# Nanobody substitutions against a Planctomycetota DCD domain-containing protein

The target is a DCD domain-containing protein from Planctomycetota.

Target sequence: MTSQTFIFECSSSTYLDCVEKNLFGSNKPWPLEIKTGDYLLLHHYEIGGLLGLWQATSNGGKNLVPKVWGGKFPYQVKVKLVIPKVTDVPKSVLKKLGIDAAIGRFDNCVDEDTAEDLIRSLLGAAS

Starting nanobody: EVQLVESGGGLVQAGGSLRLSCVASGITISDHVMAWYRQPPGNERDWVATIWRTKISYADSVKGRFTVSRDNAKNTLYLQMNSLEPEDTATYYCWDLTLNIWGQGTLVTVSS

Structure prediction before any mutation:
């Protein structure tokens, strides 16, 4: 049982491939730590929402699907959507991370307490 | 059965306006992330606009000309397109990002 939950960032211009290719990516190598079965969150920084709870269907790797996003996000993981709900990032998480969430700085893993807060927010969201 | 059905497309002269509708059935879209995309003839799909609650984001190419709105009582998403240009010619798609459900598309042709 992992104590880590990984958060990826997207924009409207990159989100289509996330969903259509079932793929998350980053320009940083931390996704290489992801294992099949790990839970993942997707943050859409333009609208400020958490877009569902996802689960890794592969280990993290480099260029699992080559040239997606023009090669800008080579550290990737295959994913599937588990809970199709959307919610705001909780204020408690914003305070804990010490950043202005309007900028959307969720680009790695979070601890168990933070992950629980985020997942609880999704479970309570209207769908 | 869950469906998104676009309508309102057609032929319009440059400088004209159209309003597209996307009616959802089988689901309630009021708190979903919804988007408009378009696919110009012979080209890839391009993002047009995204809406969630009161937060809206537009592609640069349509800012100031297009407006997204939602009527929750009618379970309908709208795209008001003003000052249309021939480059806006495309099939326009409604997309429920939350559930990953697409509509069938509606063709907009802008003549010069």
């Amino acid at each position: 049982m992992t104590s880590q939950t990984f958060i990826f960032e997207c924009s409207s211009s990159t989100y289509l491939d996330c969903v259509e290719k079932n793929l998350f990516g980053s320009n940083k190598p931390w996704p290489l730590e992801i294992k099949t079965g790990d839970y993942l969150l997707l943050h859409h920084y333009e609208i400020g929402g958490l877009l569902g709870l996802w689960q890794a269907t592969s280990n993290g790797g480099k260029n699992l699907v080559p040239k997606v996003w023009g090669g800008k996000f080579p550290y990737q993981v295959k994913v599937k959507l588990v809970i199709p709900k959307v919610t705001d990032v909780p204020k408690s998480v914003l305070k804990k991370l010490g950043i202005d969430a309007a900028i959307g700085r969720f680009d790695n893993c979070v601890d168990e307490d933070t992950a629980e807060d985020l997942i609880r927010s999704l479970l309570g969201a209207a769908s | 059965e869950v469906q998104l059905v676009e309508s309102g497309g057609g032929l319009v002269q440059a400088g004209g306006s159209l309003r597209l509708s996307c009616v959802a059935s089988g689901i309630t879209i009021s708190d979903h992330v919804m988007a408009w995309y378009r696919q110009p003839p012979g080209n890839e799909r391009d993002w047009v606009a995204t809406i969630w609650r009161t937060k809206i984001s537009y592609a640069d190419s349509v800012k100031g000309r297009f407006t997204v709105s939602r009527d929750n009582a009618k379970n309908t998403l709208y795209l008001q397109m003003n000052s249309l240009e021939p480059e806006d010619t495309a099939t326009y798609y409604c997309w429920d990002l939350t559930l990953n459900i697409w509509g069938q598309g509606t063709l907009v042709t802008v003549s010069s």

Every verdict on binding here comes from scoring a predicted interface, so neither structures nor outcomes are measured.

## CDR contacts around target Ile47 and Val86

The first mutant, p.Lys55Asp/p.Thr98Arg (numbered sequentially along the chain), is a poorer predicted binder than the starting nanobody, which remains the working design. Originally, Lys55 in CDR2 rests against target Ile47, and Thr98 in CDR3 against target Val86. The mutant cannot be placed reliably on the target. Both substitutions alter charge beside a hydrophobic residue, and either could be responsible.

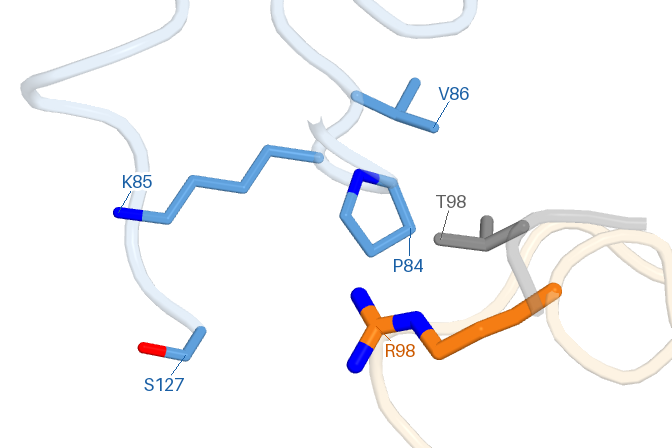
The p.Thr98Arg substitution beside target Pro84, Lys85, Val86 and Ser127, with the old side chain gray, the new one orange and target residues blue. Only one of the repeated predictions is pictured each time, with dashes for its possible hydrogen bonds; the text goes by what most predictions agree on, which may be fewer bonds.

Next, p.His32Tyr is inferior by the score. His32 in CDR1 lies against Ser127, the last residue of the target chain. Tyrosine brings a larger ring, but the modelled complex is too uncertain to show what that ring does.

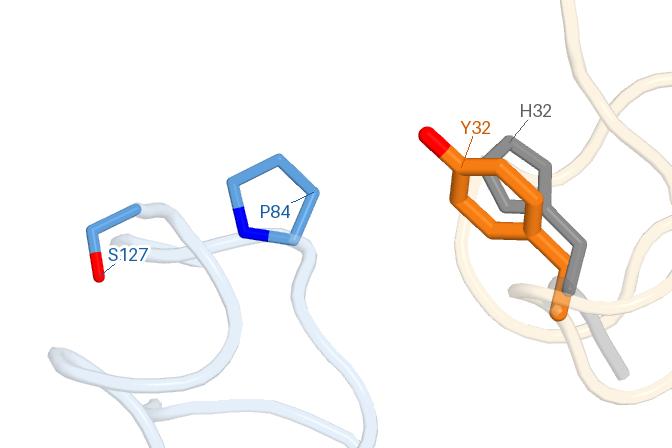
The p.His32Tyr site with target Pro84 and Ser127.

The CDR2 pair p.Trp52Phe/p.Ile56Thr gives a poorer predicted binder. The nanobody's Trp52 spreads over target Ile47, Gly49, Val86, Thr87 and Asp88, while its Ile56 has no consistent partner. Both side chains shrink, and with no dependable binding mode their effects cannot be separated.

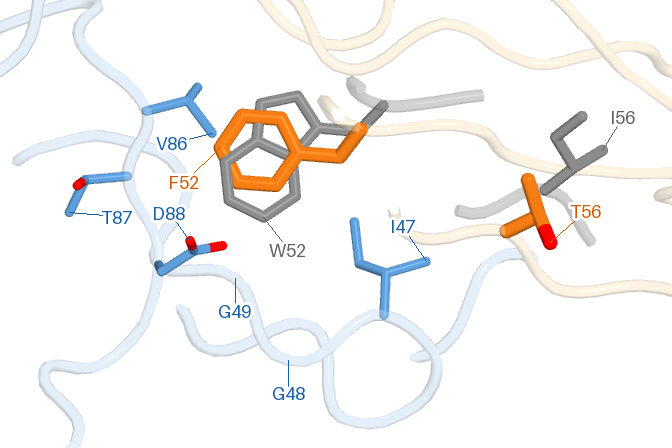
The p.Trp52Phe/p.Ile56Thr pair with target Ile47 to Gly49 and Val86 to Asp88.

With p.Val33Ile, the nanobody is inferior by the score. Val33 in CDR1 sits against target Ile47 and Val86. Isoleucine keeps the branched, hydrophobic character and adds just one carbon, yet the docking becomes uncertain, which suggests a closely fitted site.

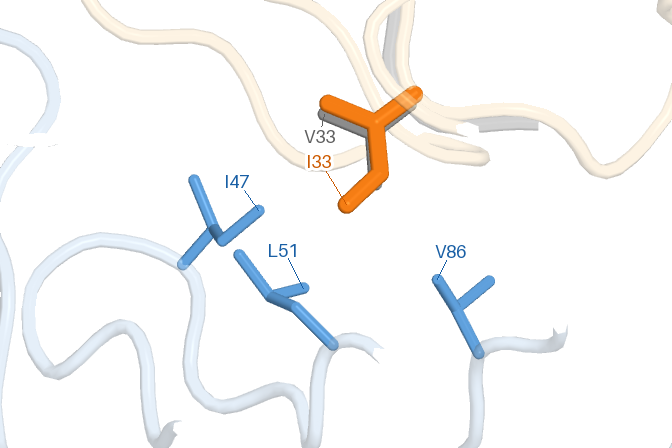
The p.Val33Ile site among target Ile47, Leu51 and Val86.

An aromatic ring at the same position, p.Val33Tyr, also makes a poorer predicted binder. No trustworthy arrangement replaces valine's contacts with target Ile47 and Val86, again consistent with limited room.

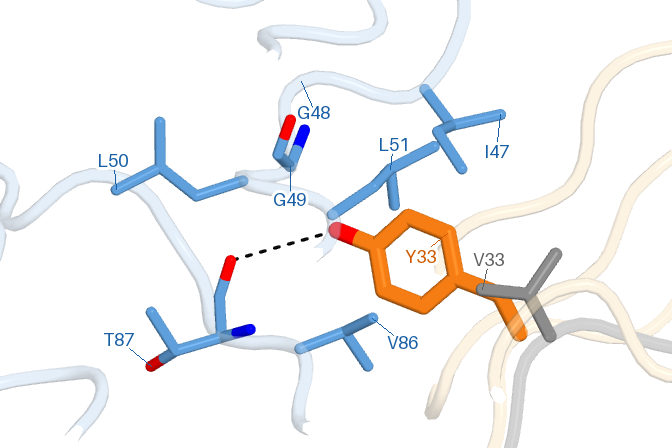
The p.Val33Tyr site with target Ile47 to Leu51, Val86 and Thr87.

Two serines, p.Asp31Ser/p.Thr98Ser, leave the mutant inferior by the score. Asp31 in CDR1 only grazes target Ala126, while Thr98 in CDR3 touches target Val86. Losing threonine's methyl group could weaken that contact, but the mutant's placement is too doubtful to confirm it.

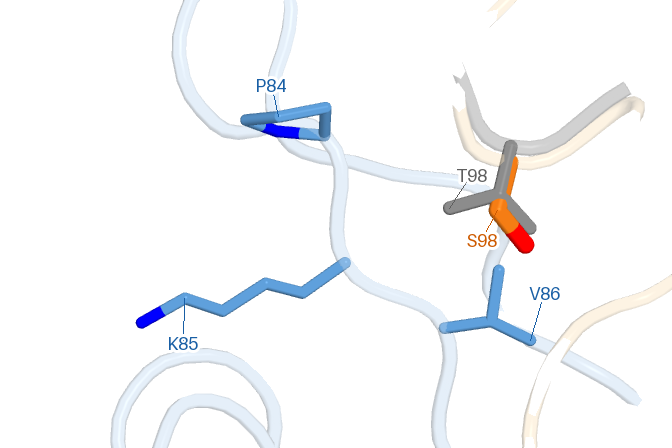
The p.Thr98Ser site beside target Pro84, Lys85 and Val86.

## CDR3 at target Tyr15, and the neighboring loops

The p.Leu97Ser mutant is a better predicted binder and becomes the working design. Leu97 in CDR3 leans on target Tyr15 and hydrogen bonds to it through the backbone. Serine keeps both interactions and adds a hydrogen bond from its hydroxyl, so a small polar group seems to suit this spot. Elsewhere, the nanobody's Ser57 and Trp102 gain hydrogen bonds to target Glu46 and Glu20, respectively, which may contribute.

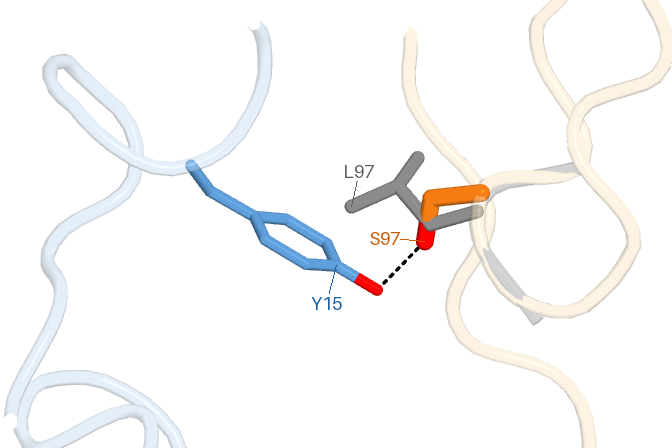
The p.Leu97Ser site next to target Tyr15.

Against this new baseline, p.Ser97Val is far inferior by the score. Valine has no hydroxyl to offer target Tyr15, and the complex no longer settles into a credible arrangement. The missing hydrogen bond and the added bulk are both plausible causes.

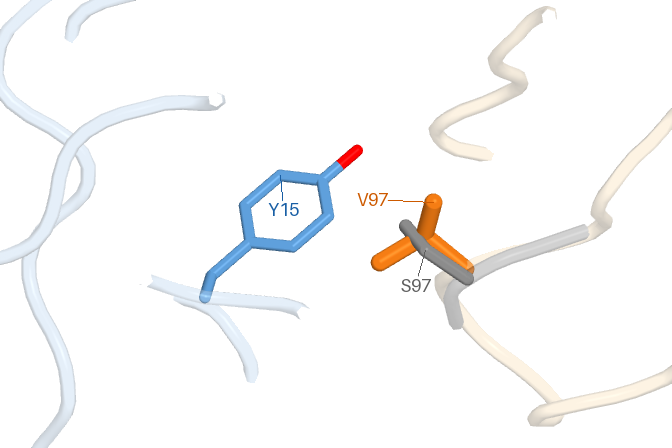
The p.Ser97Val site next to target Tyr15.

Combining p.Val33Asn/p.Ser97Thr produces a much poorer predicted binder. Asparagine puts a polar amide where valine meets target Ile47 and Val86. Threonine keeps a hydroxyl for target Tyr15 but adds a methyl group. The new contacts are unresolved, and neither substitution can be blamed alone.

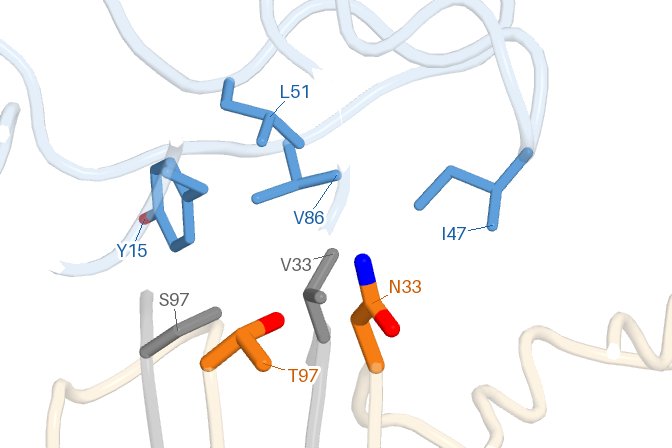
The p.Val33Asn/p.Ser97Thr pair with target Tyr15, Ile47, Leu51 and Val86.

On its own, p.Asp31Ser is about level by the score and is not carried forward. The aspartate only brushes target Val86 in the working design, whereas serine hydrogen bonds to the backbone of target Ser127. A bond to a potentially mobile chain end may be worth little.

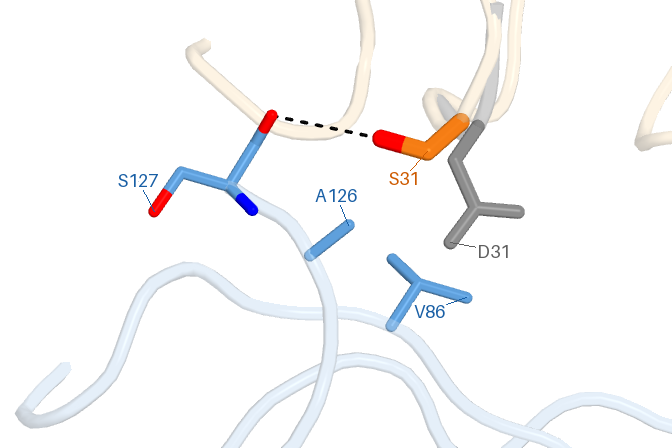
The p.Asp31Ser site with target Val86, Ala126 and Ser127.

The p.Trp52Phe/p.Ser97Leu mutant is a far poorer predicted binder. It shrinks the CDR2 ring covering target Gly49 and Val86 to Asp88, and removes the CDR3 hydroxyl that bonds to target Tyr15. No reliable complex emerges. Leucine has already proved inferior to serine here, so the reversion probably explains part of the loss.

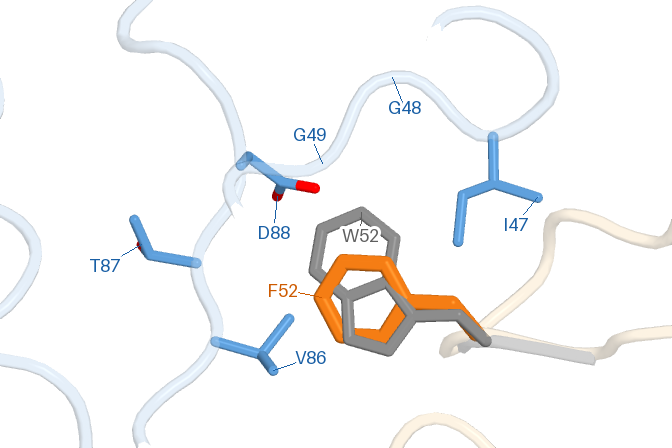
The p.Trp52Phe site with target Ile47 to Gly49 and Val86 to Asp88.

At the same two positions, p.Trp52Pro/p.Ser97Phe is greatly inferior by the score. Proline removes the indole and constrains the CDR2 backbone, while phenylalanine replaces the small hydrogen-bonding partner of target Tyr15 with a bulky ring. Either could disturb the fit, but the prediction is too unsure to show how.

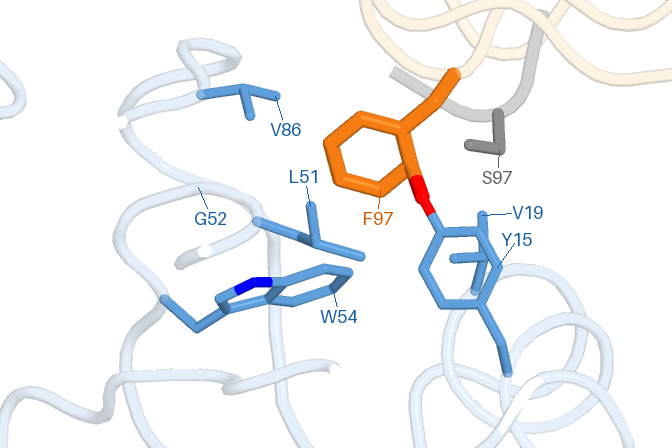
The p.Ser97Phe site among target Tyr15, Val19, Leu51, Gly52, Trp54 and Val86.

## CDR2 beside target Ile47

Removing a side chain altogether with p.Trp52Gly gives a comparable predicted binder, and the working design keeps tryptophan. The indole's broad footprint dwindles to a glancing contact with target Ile47. Meanwhile, the nanobody's Arg53 settles against target Val86 and Thr87, and its Thr98 reaches target Pro84. These contacts may compensate, so even a residue with a large footprint can be dispensable.

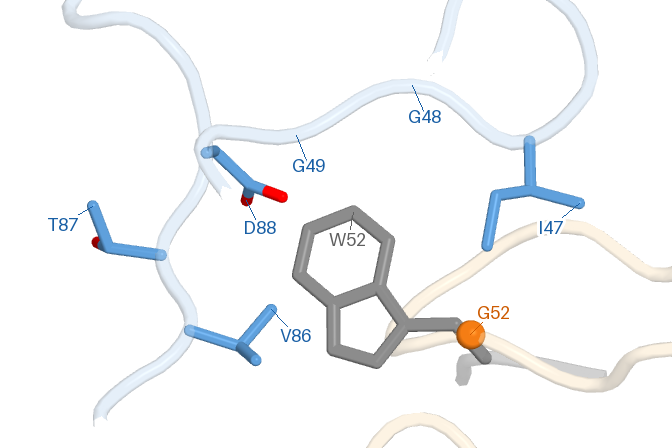
The p.Trp52Gly site with target Ile47 to Gly49 and Val86 to Asp88.

By the score, p.Lys55Val is far inferior. Lys55 in CDR2 lies along target Ile47, and with valine the nanobody has no convincing placement. Hydrophobicity alone appears insufficient: the position may need length, positive charge or both.

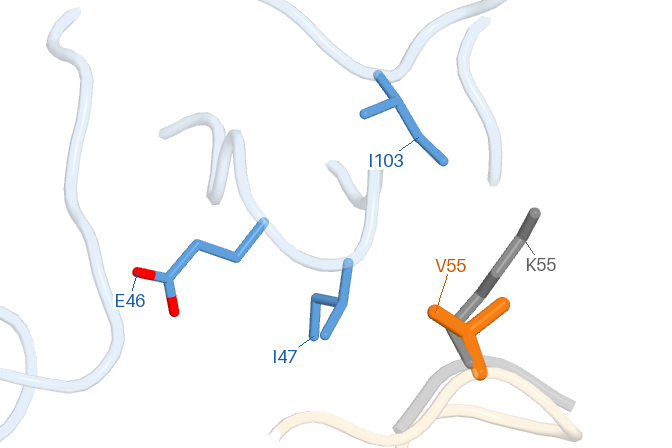
The p.Lys55Val mutant laid onto the earlier design's pose, with target Glu46, Ile47 and Ile103.

## CDR3 and the target's hydrophobic surfaces

The p.Thr98Leu mutant is superior by the score and takes over as the working design. Threonine touches only target Val86, while leucine also reaches target Leu81, Pro84 and Lys85. The longer nonpolar side chain probably covers this largely hydrophobic patch more fully.

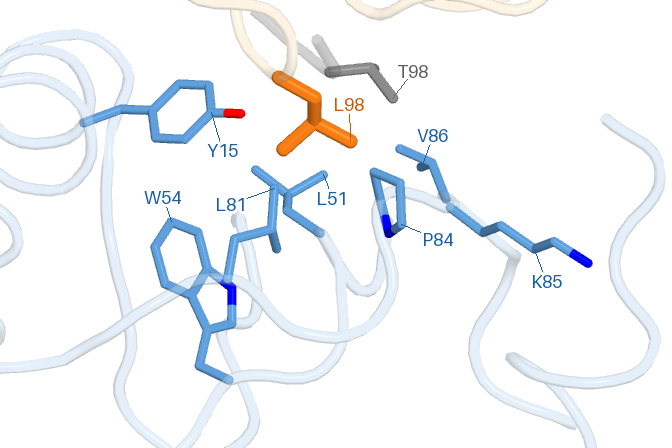
The p.Thr98Leu site among target Tyr15, Leu51, Trp54, Leu81 and Pro84 to Val86.

A poorer predicted binder results from p.Trp95Met. Trp95 in CDR3 spans Tyr15, Leu16 and Val19 on a target helix, but methionine retains only Leu16. The nanobody's Ser97 loses its side-chain hydrogen bond to target Tyr15, although it and Leu98 gain backbone bonds there. In CDR2, Trp52 trades its packing against target Gly49 and Asp88 for a hydrogen bond to that aspartate. These adjustments apparently cannot replace the broad indole on the helix.

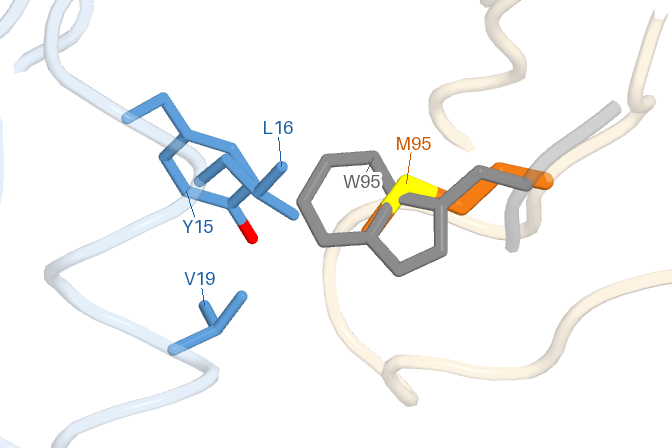
The p.Trp95Met site against target Tyr15, Leu16 and Val19.

## CDR1 and CDR2 between target Tyr15 and Asp88

With p.Arg53His, the design is inferior by the score. Arg53 in CDR2 forms a salt bridge with target Asp88, which the shorter, mostly neutral histidine hardly reaches. The nanobody's Leu98 also loses target Leu81, while its Asp31 picks up target Ala126. The broken charge pair is the likeliest cost.

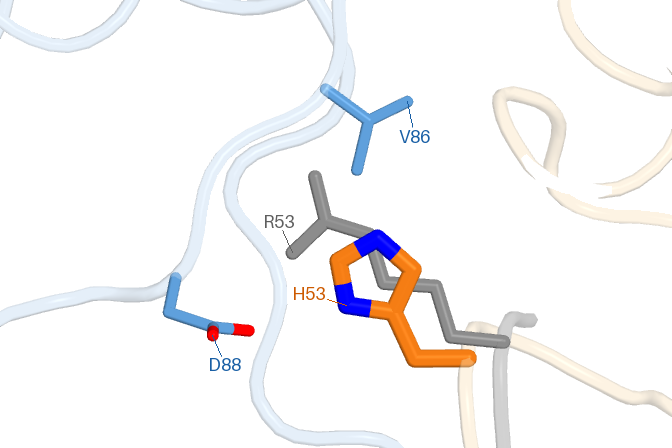
The p.Arg53His site with target Val86 and Asp88.

The double mutant p.Val33Leu/p.Trp52Phe is a much poorer predicted binder. In CDR1, leucine meets target Tyr15 and Leu51 instead of Ile47 and Val86. In CDR2, phenylalanine keeps target Gly49, Val86 and Thr87 but exchanges Asp88 for Ile47. The hydrogen bond from nanobody Ser57 to target Glu46 disappears too. The result fits a preference for valine at nanobody position 33, though it does not isolate that effect.

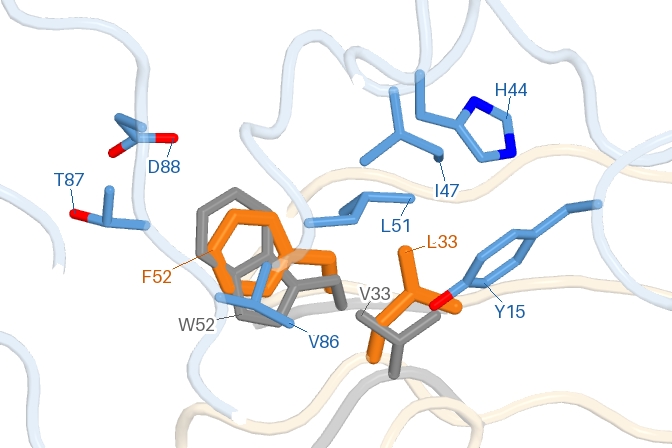
The p.Val33Leu/p.Trp52Phe pair with target Tyr15, His44, Ile47, Leu51 and Val86 to Asp88.

The CDR2 pair p.Thr50Ile/p.Lys55Arg yields a better predicted binder and is carried forward. Nanobody Thr50 hydrogen bonds to target Ser12 and touches target Ile47. Isoleucine gives up that bond but nestles against target Tyr15, His44 and Ile47. Arginine preserves lysine's contact with target Ile47, while adding hydrogen bonds to the target backbone at Ile47 and Gly48 and a salt bridge to target Asp88.

Elsewhere, the nanobody's Trp47 gains target Ser13, and its Leu98 swaps target Val86 for Leu51. Both the wider nonpolar contact and arginine's polar network could help, but their shares are unknown.

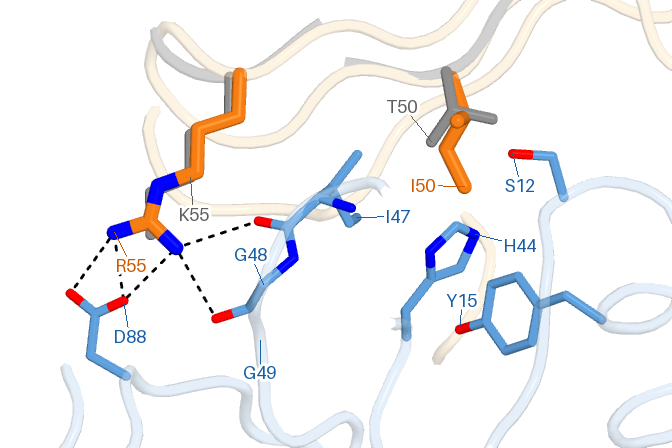
The p.Thr50Ile/p.Lys55Arg pair with target Ser12, Tyr15, His44, Ile47 to Gly49 and Asp88.

## The whole interface

The best design overall carries p.Thr50Ile/p.Lys55Arg/p.Leu97Ser/p.Thr98Leu. It is a far better predicted binder than the starting nanobody, and its interface is modelled with confidence.

Final nanobody: EVQLVESGGGLVQAGGSLRLSCVASGITISDHVMAWYRQPPGNERDWVAIIWRTRISYADSVKGRFTVSRDNAKNTLYLQMNSLEPEDTATYYCWDSLLNIWGQGTLVTVSS

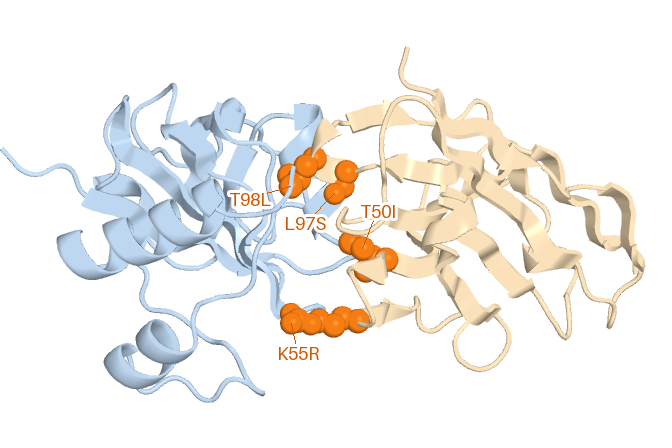
The final complex, with the target pale blue, the nanobody pale orange and side chains that differ from the start as orange spheres.

In CDR3, the predictions favor a broad aromatic Trp95 across target Tyr15, Leu16 and Val19, a small hydroxyl-bearing Ser97 beside target Tyr15, and a nonpolar Leu98 on the patch around target Leu81 and Pro84. The framework supports these contacts, with its Tyr37 and Trp102 against target Leu16, and its Arg45 and Trp102 making polar links to target Glu20.

Around target Ile47, they favor a compact Val33 in CDR1 and, tested only together, a hydrophobic Ile50 and a long, positive Arg55 in CDR2. Target Asp88 is best served by arginine, pairing with both Arg53 and Arg55 of the nanobody.

On the nanobody, the predictions argue against enlarging Val33, putting tyrosine at 32, shortening or neutralizing the basic residues at 53 and 55, trimming Trp95, or placing a hydrophobic side chain at 97. Serine at 31 and glycine at 52 are tolerated where tested alone, but offer no predicted gain.